The target is a 4-vinyl reductase 4VR domain-containing protein from the Patescibacteria group.

Target sequence: MLEDQEIQKILEIKGLVRGVVFQTDREYVLEEKGEAGLKKLEEEIKKTGQAIKYRKDFKTTDWYPLGWRILSLLVIQETFDWGEQEIFKMGEAAPKHSFIVKTILRYFISLEKTFAETAKYWEKHYSIGKLEAPEIDIKKHHLVLRLSDFKSHPILCIYYRGYFKSLTSLIIRASQINIQETKCVNKGDQYHEFVIDWE

Starting minibinder sequence: EKEEIIEFFKRLRKYLKEGNEKEAVKVVKDFAKKHGIKISNPDMSLSDVLEFFAKQLSPFGFIMVDIDELIEVLEELIKLLEAN

All structures and binding changes described here are a computational model's predictions, not experimental observations.

## Mutant 1

K2V and S58Y left predicted affinity about unchanged, so the starting design remained the current lead. In helix 1, valine touched target Y107 as lysine had. In helix 3, Y58 traded serine's hydrogen bond to target H125 for packing against H125 and V20.

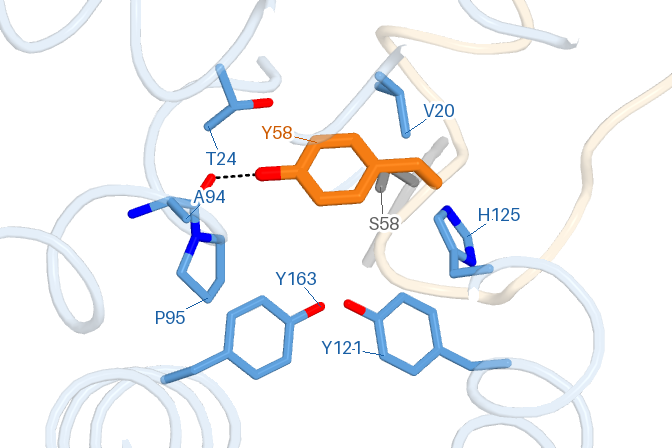
S58Y near target V20 and H125, with the old side chain gray, the new one orange and target residues blue. Throughout, dashed lines are the polar contacts of just the one model drawn; a bond that most other predictions lack is treated as absent in the text.

## Mutant 2

K55M and F62L gave a predicted gain and were kept. In helix 3, lysine had only grazed target V20, Q23 and E27, whereas methionine settled against Q23. Loop residue 62 had little contact before or after, suggesting, without proving, that the uncharged methionine mattered more.

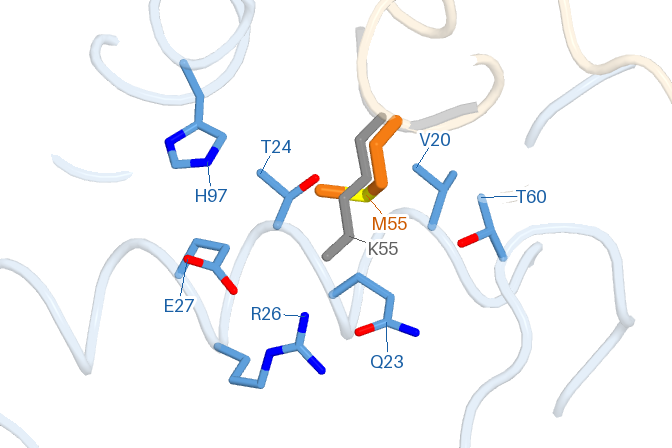
K55M beside target V20, Q23 and E27.

## Mutant 3

H35F, Q56E and V65E together scored above the current lead and were carried forward. Loop residue 65, previously just brushing target T61, formed a salt bridge with target R18, a plausible source of the gain. In helix 2, residue 35 stayed against target F99, while E56 in helix 3 preserved glutamine's hydrogen bonds to target S98 and the backbone of F99 and I100.

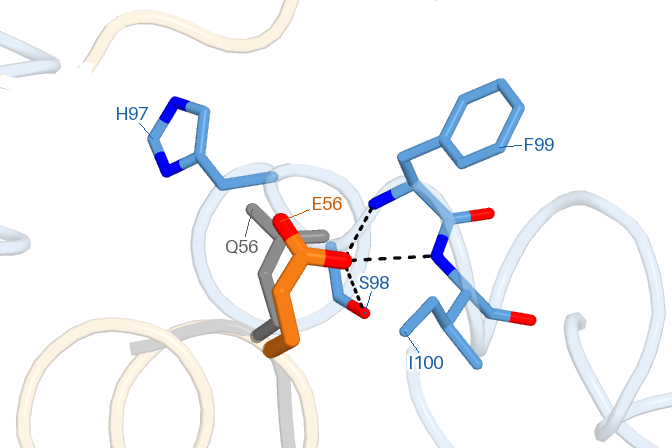
Q56E beside target S98, F99 and I100.

## Mutant 4

Predicted affinity increased with I5L, A54N, F60L and L80E, and all four were retained. In helix 1, residue 5 moved from target I104 to I100 and T103. In helix 3, N54 added a hydrogen bond to target T60, and L60 nestled against target V101, I104 and L105, where phenylalanine had reached V101, I109, T114, L167 and I171. In helix 4, E80 gave up target I109 and formed a salt bridge with target K113. The new polar pairings may have helped, but no mutation was tested alone.

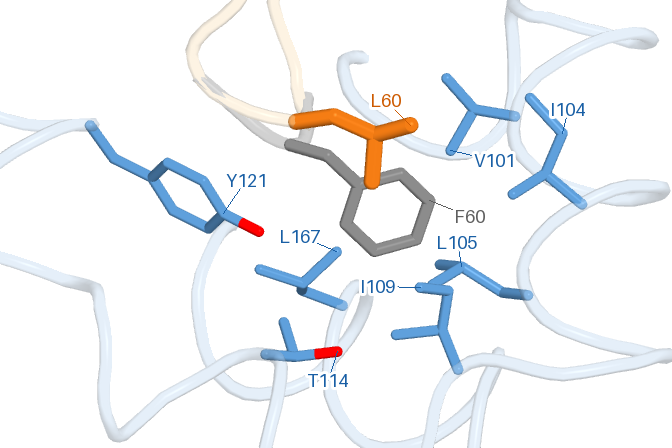
F60L among target V101, I104 and L105.

## Mutant 5

E56S and L81M scored level with the current lead and were not adopted. Serine kept a backbone hydrogen bond to target S98 but lost glutamate's side-chain bond, hinting that the latter was dispensable. In helix 4, methionine replaced leucine's hydrophobic contact with target F108.

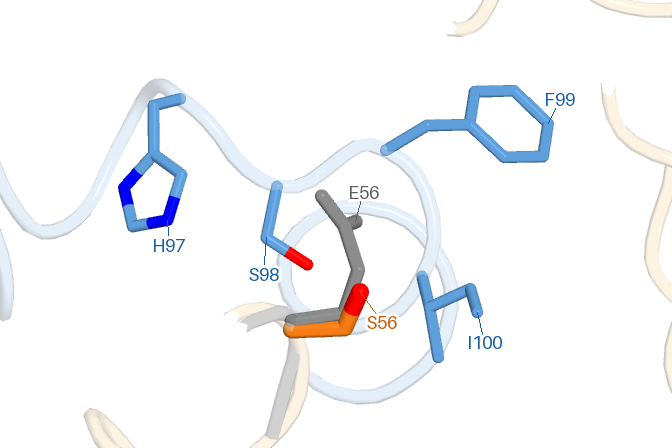
E56S near target S98 and I100.

## Mutant 6

E1W and G61K caused a large predicted loss and were discarded. At the N-terminus, tryptophan still met target F99 but forfeited a salt bridge to target R106. Loop residue 61 went from minimal contact to pressing against target Y121, H125 and Y163, hydrogen bonding to the last, while binder E56 loosened from target S98. The loop may need glycine's small size or flexibility, though either mutation could be responsible.

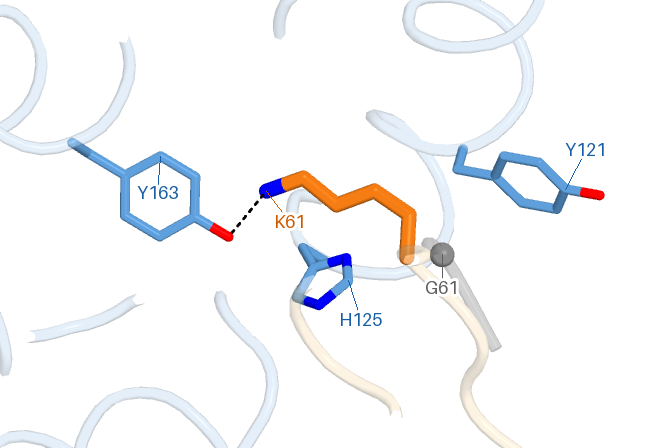
G61K beside target Y121, H125 and Y163.

## Mutant 7

With F8N and L81F, the design was about as likely to bind, by the model, and the current lead stood. In helix 1, residue 8 lost only a glancing contact with target I100. F81 reached target I104 as well as F108, but the extra hydrophobic contact brought no evident benefit.

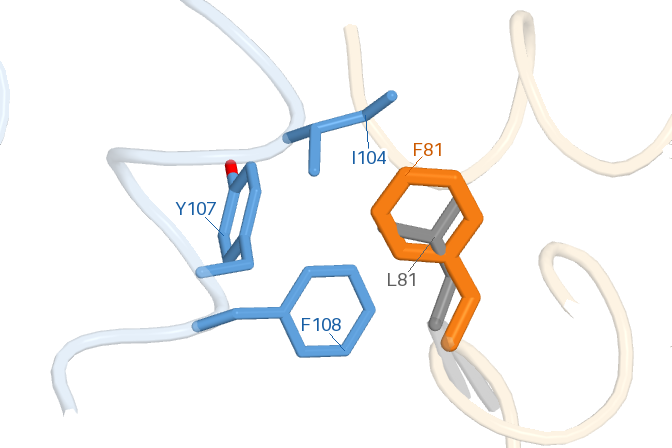
L81F near target I104 and F108.

## Mutant 8

Predicted affinity decreased with L60V and E65L, and neither was kept. The shorter valine held target V101 but no longer reached I104 or L105. L65 rested on target T61 and, lacking a charge, gave up the salt bridge to target R18. Either loss could explain the decline.

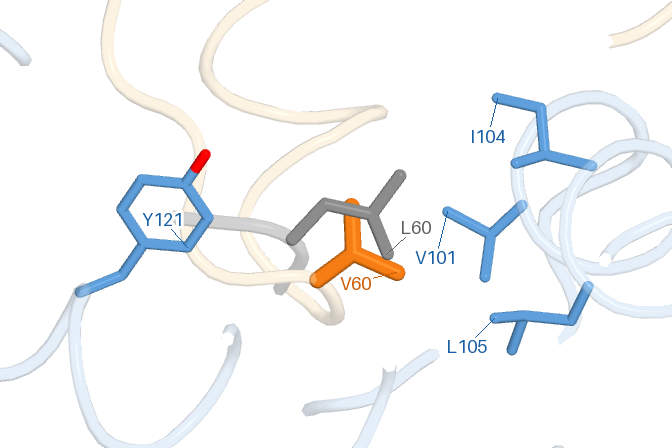
L60V beside target V101, I104 and L105.

## Mutant 9

The mutant carrying I63L and L81G scored above the current lead and replaced it. In its loop, I63 had touched target R18, T61, K124 and H125; leucine lay against R18 and V20. Glycine at 81 largely released target F108, which instead met binder L5, I6 and F9. Removing the side chain may have let helix 1 close around that aromatic ring.

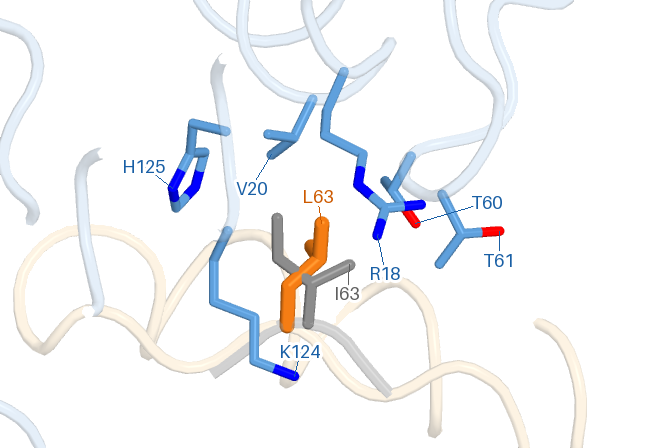
I63L among target R18, V20, T61 and H125.

## Mutant 10

F35H and S58A made binding more likely, by the model, and both were carried forward. The restored histidine leaned on target F99 as phenylalanine had. Alanine lost serine's hydrogen bond to target H125, while binder F9 gained contact with target I104. These contacts do not readily explain the gain; alanine's preference for helices might contribute.

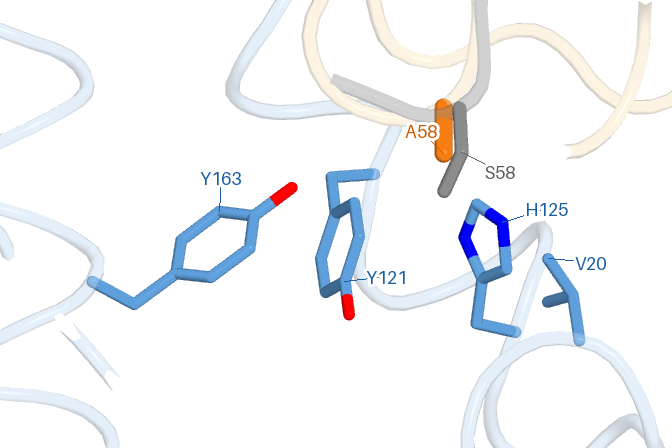
S58A near target Y121, H125 and Y163.

## Mutant 11

E1M, M55K, E65V and G81L together scored far below the current lead and were dropped. M1 lost glutamate's hydrogen bond to target Y107, and V65 lost the salt bridge to target R18. M55 had spanned target V20, Q23, T24, E27 and T60, but lysine met only Q23. L81 reclaimed target F108 as binder L5 left it. Three of these mutations reversed parts of earlier gains, though their shares in this loss cannot be separated.

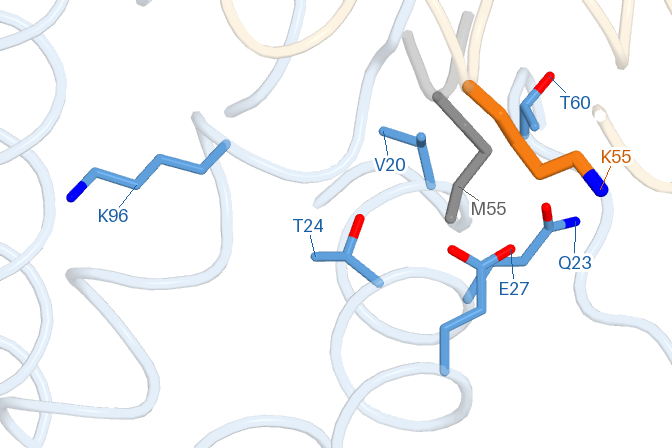
M55K among target V20, Q23, T24, E27 and T60.

## Mutant 12

Predicted affinity fell sharply with L5R and E51D, which were rejected. Arginine hydrogen bonded to target T103 but abandoned target I100 and F108, hydrophobic partners better suited to leucine. In helix 3, D51 kept glutamate's bonds to target T60 but, one carbon shorter, missed target Q23 and K59. The binder also shifted on the target, so the damage may have spread beyond these sites.

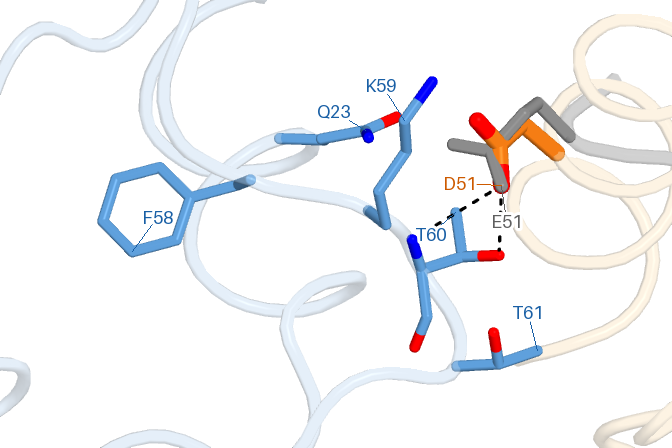
E51D near target Q23, K59 and T60.

## Mutant 13

A large predicted loss followed E4W, E56F and L77F, leaving the current lead in place. In helix 1, residue 4 went from scant contact to covering target F99, I100 and T103. In helix 4, F77 added target I109 to leucine's partners, I104 and F108. F56 stayed against target K96 but lost the hydrogen bond to target S98. The bulky rings may have displaced useful contacts, as binder E1 and L5 both lost partners.

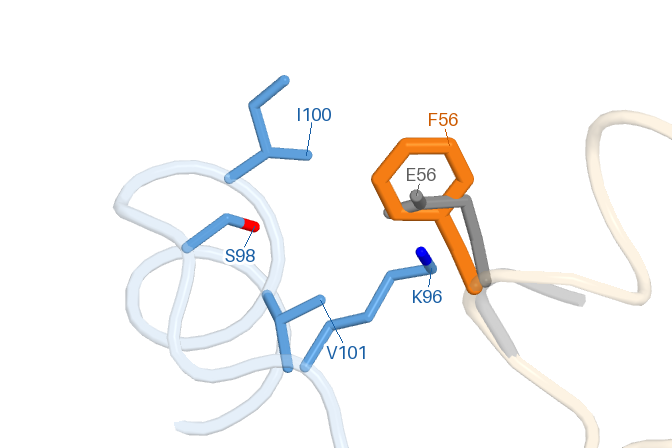
E56F beside target K96 and S98.

## Mutant 14

E1V and G81W made binding less likely, by the model, and were set aside. Valine retained target F99 but lost glutamate's contact and hydrogen bond with target Y107. Tryptophan engaged target F108 while binder L5, I6 and F9 lost it, again suggesting that residue 81 competes with helix 1.

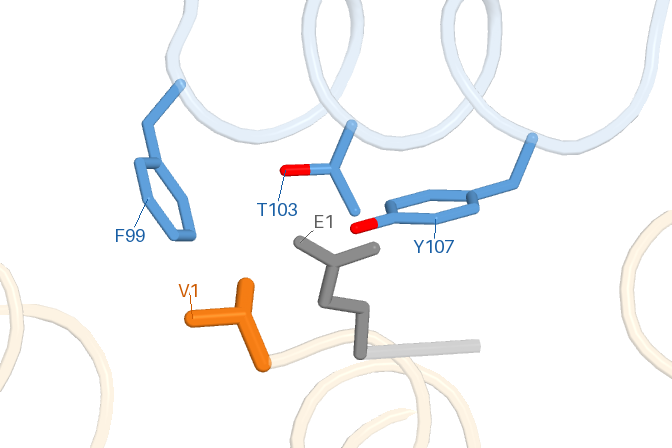
E1V near target F99 and Y107.

## Mutant 15

K2R and E51K produced a steep predicted loss and were not kept. Arginine held target Y107 but lost F108. K51 still hydrogen bonded to target Q23 and gained a salt bridge to target D57, yet lost the bonds to target T60 and approached the positively charged target R26. The binder shifted, perhaps because the charge reversal removed an anchor.

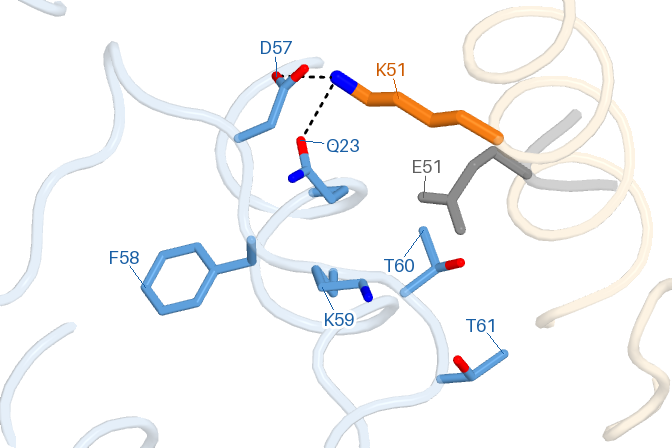
E51K among target Q23, D57 and T60.

## What the predictions favor

Mutant 10 was the best design overall, with a large predicted gain over the start. It carried I5L, A54N, K55M, Q56E, S58A, F60L, F62L, I63L, V65E, L80E and L81G.

Final sequence: EKEELIEFFKRLRKYLKEGNEKEAVKVVKDFAKKHGIKISNPDMSLSDVLEFFNMELAPLGLLMEDIDELIEVLEELIKEGEAN

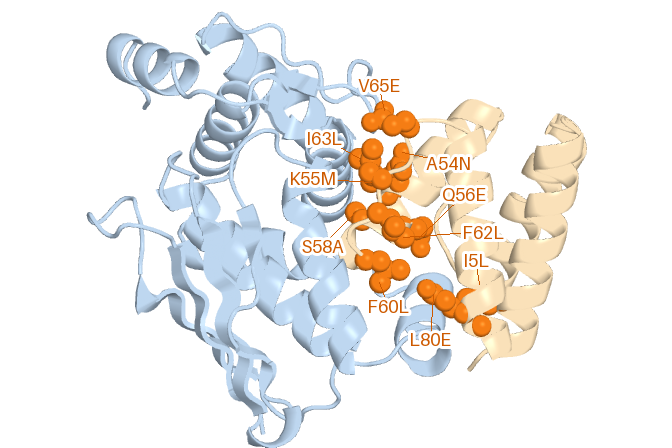
The final complex, with the target pale blue, the binder pale orange and side chains that differ from the start as orange spheres.

The predictions favor hydrophobic side chains at binder positions 5, 6, 9, 31, 52, 60 and 77, covering target F99, I100, I104, L105 and F108. They also favor methionine at 55 beside target Q23, and glycine at 81, which appears to leave target F108 free for helix 1. The preferred polar pairings join binder E51 and N54 to target T60, E65 to target R18, E80 to target K113, E56 to target S98, and E1 to target Y107.

Since mutations always came in groups, the cautions are inferences: avoid shortening or reversing the charge of binder E51, replacing E1 or E65 with hydrophobic residues, placing positive charge at 5, 55 or 61, shrinking L60, or crowding 4, 56 and 77 with aromatic rings.